How does a small protein grip a surface where exposed aromatic rings lie among charges of both signs? Covering the rings means displacing water near charged groups, which then need other partners. That is the problem at this site on D,D-heptose 1,7-bisphosphate phosphatase from Desulfovibrionaceae.

The target sequence: MKKYILLDRDGTIIVDKHYLSDPEGVEILPNAEDGLKLMQDAGFGLIVVTNQSGIGRGYYSEDDMNAVNSRMEEMLSKSGIKFDAIYHCPHAPEQNCNCRKPAPGMFDNAIKEFKMVPTDCYVIGDKICDIELGLARGASTILVRTGKGMKEEPQCEGKATYIADDLLRAAEFIINR

The starting minibinder, 74 residues long: DKEEEEIIKEMEEKIKELEKNRGNTKKFKKQVDKILKEFVKLIKKYKKNKKMRKALDELWDKFEDIPEENGFEL

Predicted complex (target, then binder):
Amino acid sequence: MKKYILLDRDGTIIVDKHYLSDPEGVEILPNAEDGLKLMQDAGFGLIVVTNQSGIGRGYYSEDDMNAVNSRMEEMLSKSGIKFDAIYHCPHAPEQNCNCRKPAPGMFDNAIKEFKMVPTDCYVIGDKICDIELGLARGASTILVRTGKGMKEEPQCEGKATYIADDLLRAAEFIINR
Amino acid sequence: DKEEEEIIKEMEEKIKELEKNRGNTKKFKKQVDKILKEFVKLIKKYKKNKKMRKALDELWDKFEDIPEENGFEL
């Protein structure tokens, strides 16, 4: 049975630039490429789940987000990294949708599309909402200290399976577990 | 550039005023939204200006916790 890693985008894979809408602004975080490659080489599928409230707020479009995601994919493809899917929530928090993390809508869509066993999966991100997303379906959860992770760490103690300095350290934990 | 320095100063003043208006949820939310829109515009305008991008990132760091500490999720 193929296992999956669900990944936050901003602050986990790429530098968080706060409502990033320009593909030229994409910067891969240190050690993120190596971490993704390690997990993929171990046989995990890679899936992005990202809150994109700038769309619902009217700051940028779906097309702007797609261009940013495509640039990230292009940069990572040079090392043979391929995401199986990218899911997003376009809503502002006040819209009370079912897909903005920690609500499980994106995870549930991925479970259905890929026939996942959630308890065999990992969710990795830099915020408590990523940890709570994973907990909602019984996945293992890893907080990374990149992005907002250092600030978020106190809320994640006792909830996250592991707290890693970055995506490479998260990948090493997963592989050696 | 003098114009760039004034833009940064104006943003600093908006963030400072936001902090003084804690506890007024409707006015506070409108101020947060205006500041967010301005950040988005300035980041796009100055995307190739590393000095301004650094200054805007520093302003963002001063700003980002204020809305969340007052019930406005970013």

Every structure here is predicted, and every outcome comes from comparing computed interfaces, with nothing measured.

## A smaller ring and an amide

Do I43L, W60F and E73Q make the association less stable? No, predicted stability is about the same.

The binder's F60 still lies against the target's H18 and Y19, but cannot hydrogen-bond to H18. Q73 gives up a salt bridge to target R100 and a backbone hydrogen bond to target R57. New contacts elsewhere may compensate. The starting sequence remains our working design.

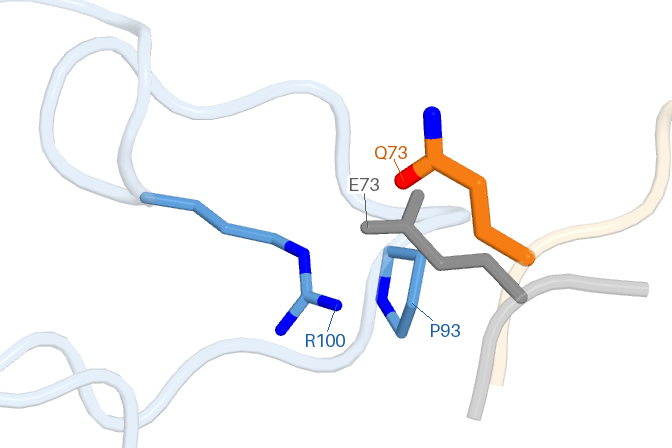
E73Q beside target P93 and R100, with the old side chain gray, the new one orange and target residues blue. Each close-up shows one of several predicted models, with close polar atoms joined by dashes; the text counts only contacts that most of the models share.

## Acids near a lysine

With K37Y, I43E and R53D, does the binder hold more tightly or more loosely? Neither; it is predicted to bind about as well.

Both acids only graze the target's K17, forming no salt bridge, while Y37 rests on target Y59 as the lysine did. Merely being near an opposite charge seems insufficient. We keep none of these replacements.

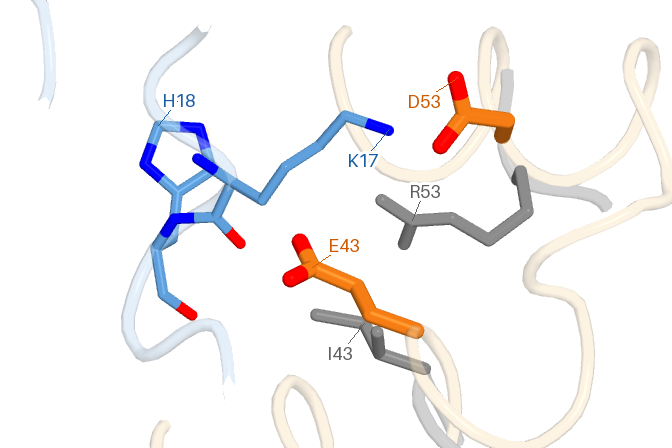
I43E and R53D with target K17 and H18.

## Trimming side chains

Does the design with K37A, K47V and W60L retain less affinity? No, its predicted affinity is similar, and we leave it aside.

V47 cannot form the old salt bridge to target D22, and L60 keeps only its packing against target H18. New polar contacts, including binder K29 with target E94, may offset the losses.

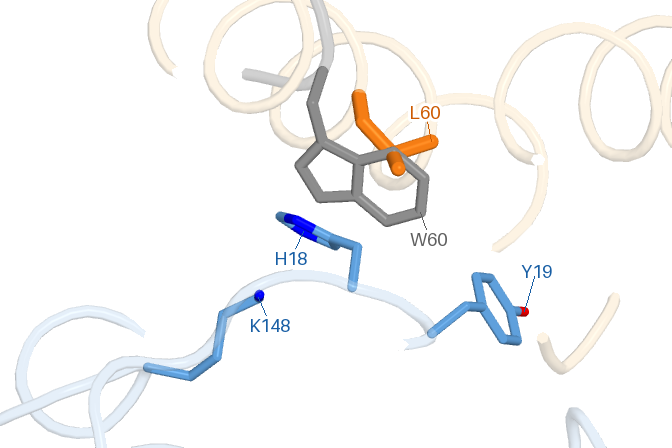
W60L with target H18, Y19 and K148.

## The second helix and the tail

Do D33Q, K37R and L74V destabilize the association? No, modelled stability hardly moves, so the working design stays.

Binder positions 33 and 37 nearly lose touch with target Y59, and the terminal residue loses its backbone hydrogen bond to target R100. These contacts appear dispensable here.

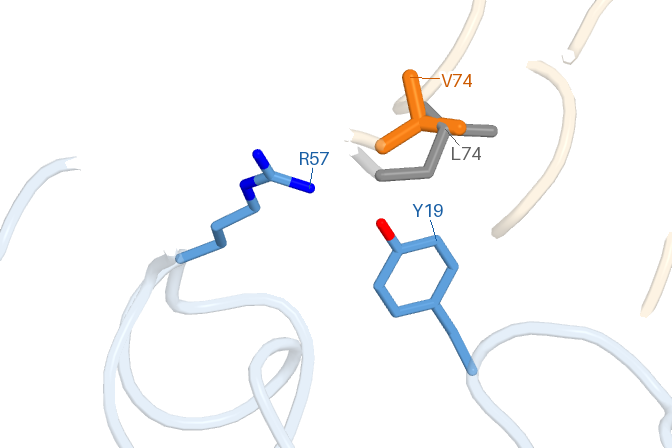
L74V with target Y19 and R57.

## A shorter branch and an added hydroxyl

Would you expect tighter or looser binding from L36V, E64Q and F72Y? Neither; computed binding is about equal, and nothing is carried forward.

V36 still reaches the target's Y19 and Y59. Q64 forfeits the salt bridge to target K148, while Y72 adds a hydrogen bond to target R57. Gains and losses may cancel.

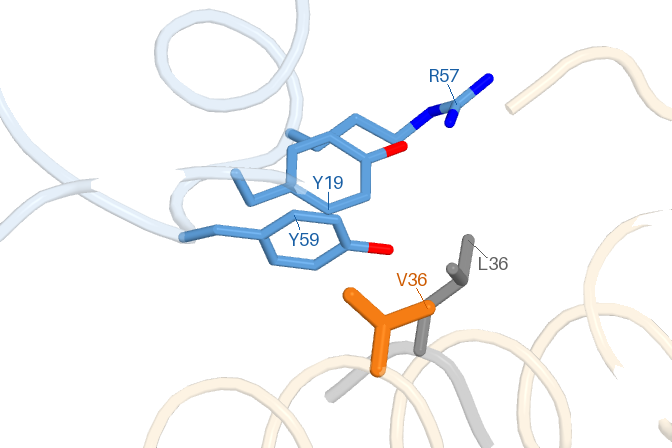
L36V with target Y19, R57 and Y59.

## Rings in the loops

Do K48H, F72W and L74H leave less affinity? Yes, far less is predicted.

Previously, binder F72 lay against target R57 and the L74 backbone bonded to target R100. Now the binder cannot be placed reliably. The new rings might crowd the tail, but we have no trustworthy contacts to check.

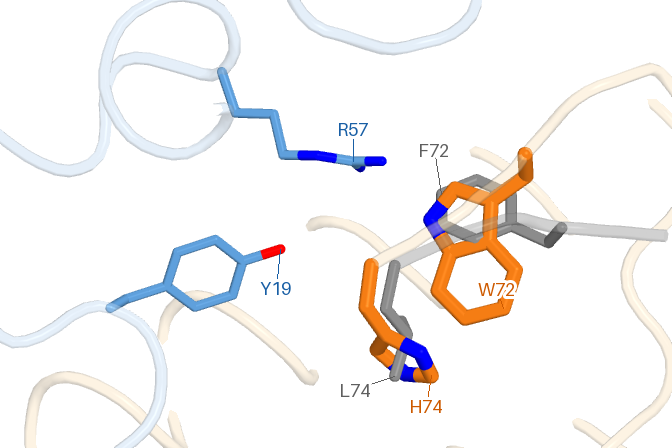
L74H and F72W with target Y19 and R57.

## Methionine, tyrosine and glutamine

Do I43M, F72Y and E73Q make the association less stable? No, it is predicted to become more stable.

Flexible M43 settles against target H18, which isoleucine only brushed. Y72 exchanges packing for a hydrogen bond to target R57. Q73 loses the salt bridge to target R100 but keeps its other contacts. No replacement is isolated, and all three enter the working design.

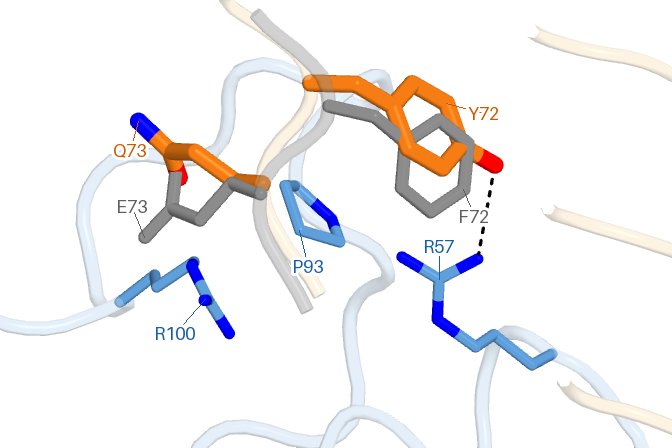
E73Q and F72Y with target R57, P93 and R100.

## A pair of serines

Is binding tighter or looser with M43S, W60S and Q73E? Looser, the prediction says.

The serines give up the packing on target H18 and Y19, and the binder shifts. E73 regains its salt bridge to target R100, which apparently cannot make up for uncovered rings and lost charge pairs elsewhere.

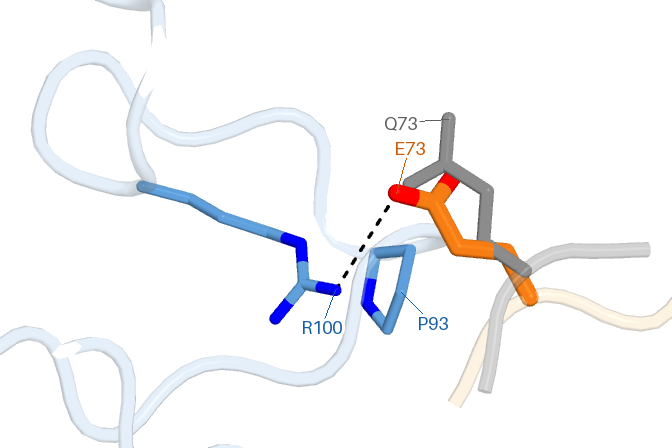
Q73E with target P93 and R100.

## From leucines to aromatics

Does the design with L36Y, K48R and L74F retain less affinity? Yes, much less in the model.

No dependable binding arrangement emerges. Binder L36 had nestled against target Y19 and Y59, where valine also fitted, so tyrosine may be too bulky. The other replacements could also contribute.

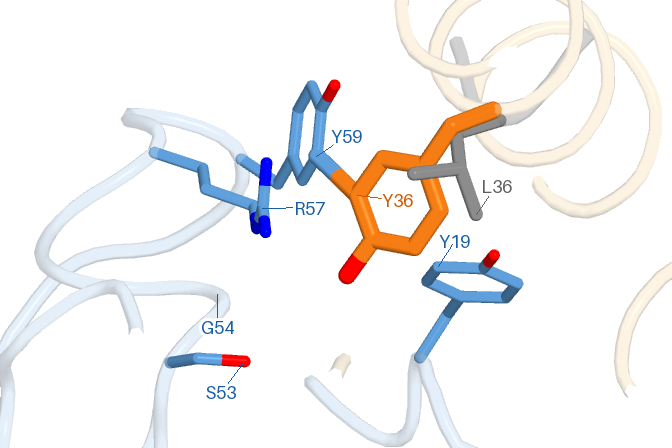
L36Y with target Y19, S53, G54, R57 and Y59.

## Changes at the margins

Do K29R, K44Y and N70E destabilize the complex? No, its computed stability rises, and all three join the working design.

Y44 loses the lysine's hydrogen bond to the backbone of target Y59 and only skims target S21 and D22. Neither R29 nor E70 makes lasting contact. The contacts do not explain this gain.

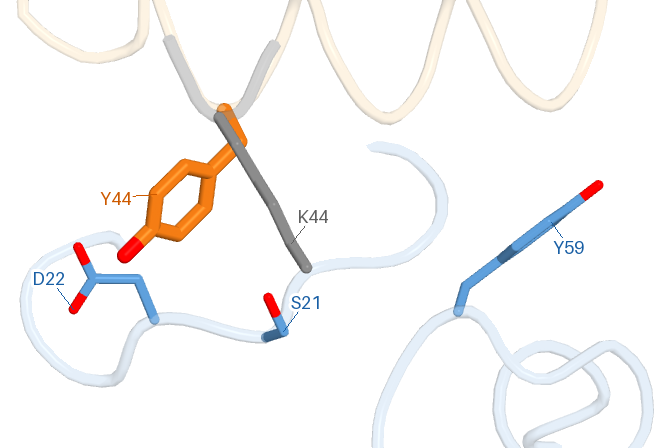
K44Y with target S21, D22 and Y59.

## Rearranging charge

What about K37E, R53K and E64F: tighter or looser? Far looser, by prediction, with no reliable placement.

Phenylalanine cannot replace binder E64's salt bridge to target K148, and K37E reverses a charge beside target Y59. Either could be responsible.

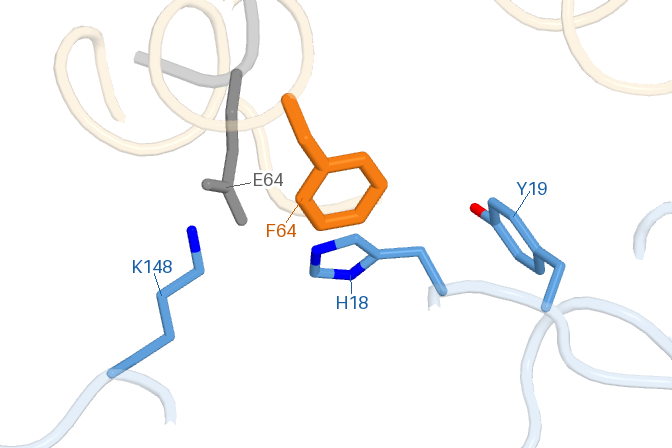
E64F with target H18, Y19 and K148.

## Three acidic positions

Do D33E, D61N and E64M cost affinity? Yes, the predicted loss is large.

Binder D33 had paired with target R57, but the longer E33 finds no steady partner. M64 loses the salt bridge to target K148. Since glutamine was tolerated earlier, binder position 64 may need polarity more than charge itself.

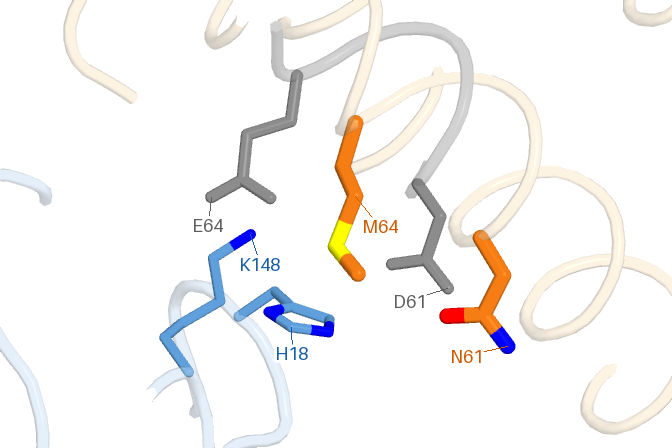
E64M and D61N with target H18 and K148.

## Two rings and an acid

Do L36Y, K37E and K47F make the association less stable? Yes, much less stable in the model, which finds no convincing arrangement.

F47 cannot supply the lysine's salt bridge to target D22. L36Y and K37E have each accompanied a large loss before, making both suspects, though neither is tested alone.

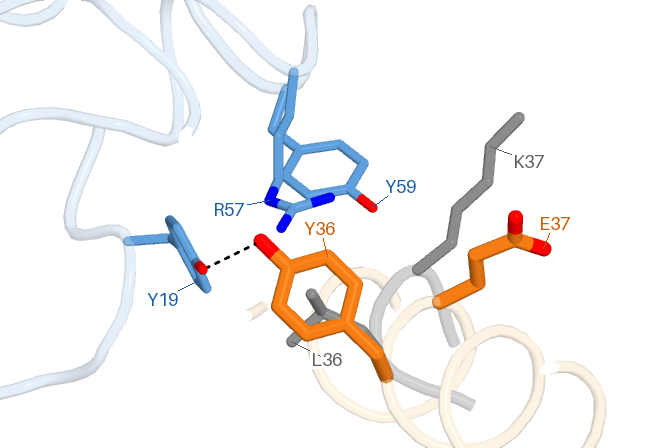
L36Y and K37E with target Y19, R57 and Y59.

## Around the target's histidine

Do Q31V, M43L and W60Y tighten or loosen binding? They tighten it in the prediction, and all three pass into the working design.

Y60 keeps a ring against target H18 but no longer covers Y19. L43 makes only glancing contact, V31 has no steady partner, and binder Q73 lets go of target R57 and P93. These thinner contacts leave the improvement unexplained.

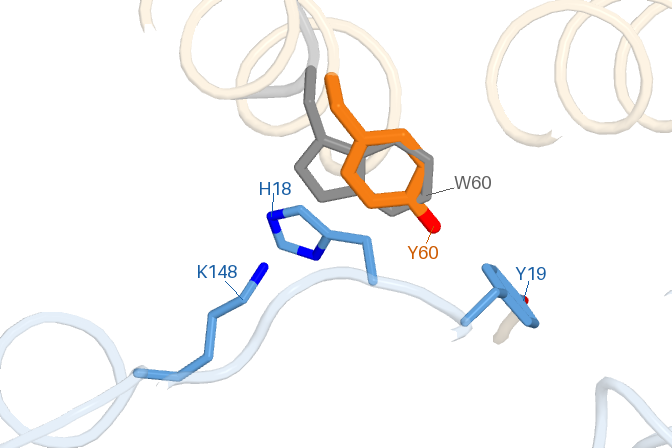
W60Y with target H18, Y19 and K148.

## Away from the interface

Does the design with E17A, L42N and E68D retain less affinity? Yes, its modelled affinity falls sharply.

None of these positions held the target firmly, yet binder D33 and K47 lose their salt bridges to target R57 and D22. Perhaps exchanging leucine for polar asparagine disturbs the packing of the binder's own helices.

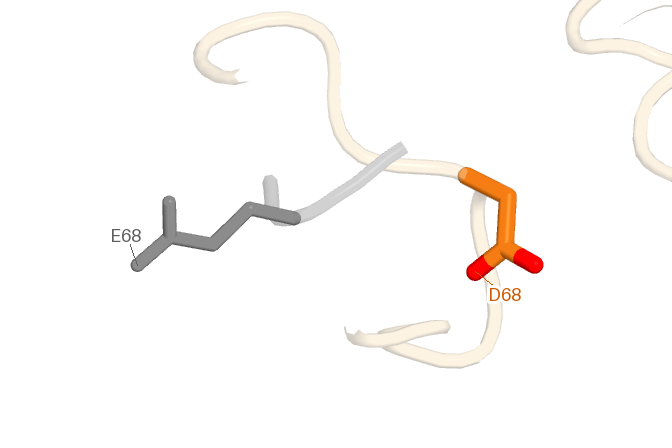
E68D, with the old binder laid onto the new pose and no target residue close enough to draw.

## One replacement in each helix

Do K16A, L43M and E68D destabilize the association? Yes, predicted stability drops greatly.

M43 regains packing on target H18, while D68 loses only a faint touch on target K151, so contacts offer little explanation. E68D is shared with the previous design, which raises suspicion without proving blame.

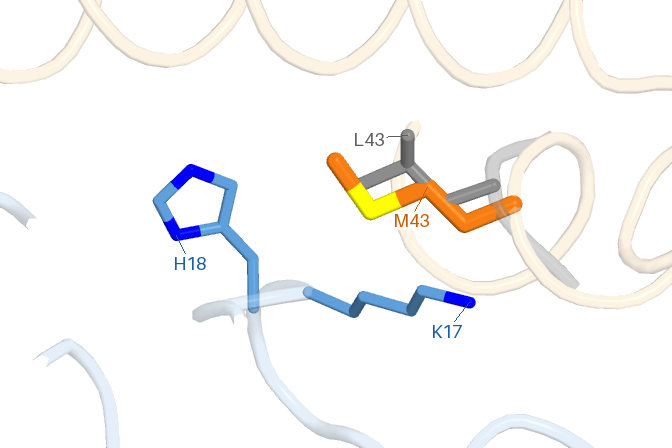
L43M with target K17 and H18.

## An amide for a ring

Would K37R, D57E and Y60N bind more tightly or more loosely? Much more loosely, as computed.

E57 and N60 both touch target H18, and N60 even hydrogen-bonds to it. However, binder R53, Y72 and L74 lose hydrogen bonds, and R53 sits near the like-charged target K17. A larger, less polar residue at position 60 may help seat the whole interface.

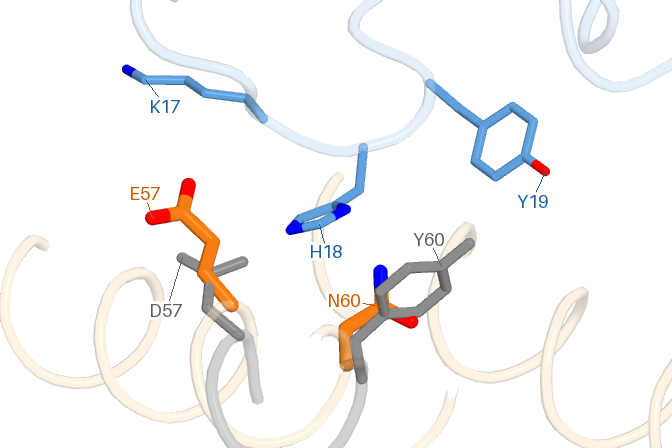
Y60N and D57E with target K17, H18 and Y19.

## Three basic positions

Do K37W, K47N and R53D leave less affinity? Yes, far less is expected, and the binder's position becomes uncertain.

The old side chains lay against target Y59, paired with target D22 and bonded to the backbone of target K17. Each position tolerated change earlier, but removing all three positive charges, or adding a bulky tryptophan, may be too much.

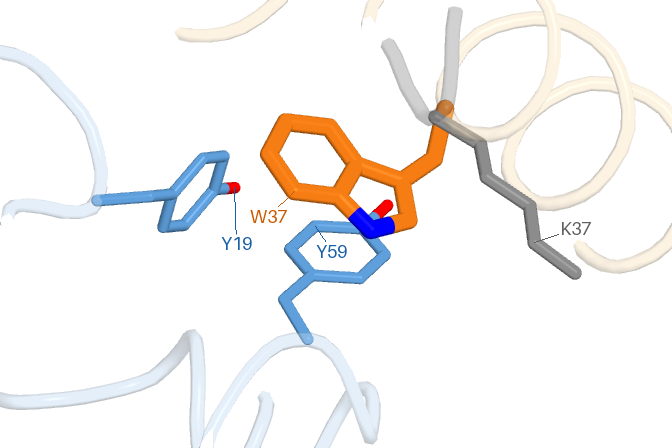
K37W with target Y19 and Y59.

## What does this target want?

The best design carries K29R, Q31V, I43L, K44Y, W60Y, N70E, F72Y and E73Q. It is predicted to bind far better than the start, with a confidently modelled interface.

Its sequence: DKEEEEIIKEMEEKIKELEKNRGNTKKFRKVVDKILKEFVKLLYKYKKNKKMRKALDELYDKFEDIPEEEGYQL

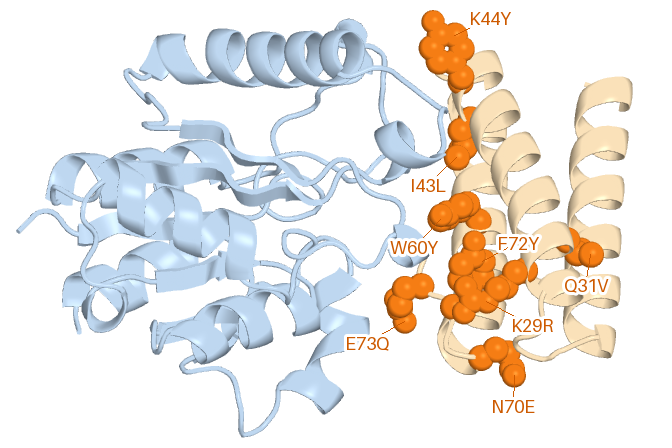
The final complex, with the target pale blue, the binder pale orange and side chains that differ from the start as orange spheres.

The predictions favor modest aliphatic side chains, binder L36 and V40, against the target's Y19 and Y59, with binder K37 alongside Y59. They also favor a substantial side chain at binder position 60, here tyrosine, against target H18.

Around this center they favor complementary charges: binder D33 meets target R57, binder K47 and K48 meet target D22 and E24, and binder D61, E64 and D65 meet target K148 and K151. Hydrogen bonds join binder R53 to the backbone of target K17, binder Y72 to target R57, and the binder's L74 backbone to target Y19 and S53.

Because replacements come in groups, the warnings remain inferences. On the binder, the predictions discourage rings at 36 or 74, an acid at 37, small polar residues at 60, hydrophobic residues at 64 and aspartate at 68, as well as stripping the positive charges from 37, 47 and 53 together.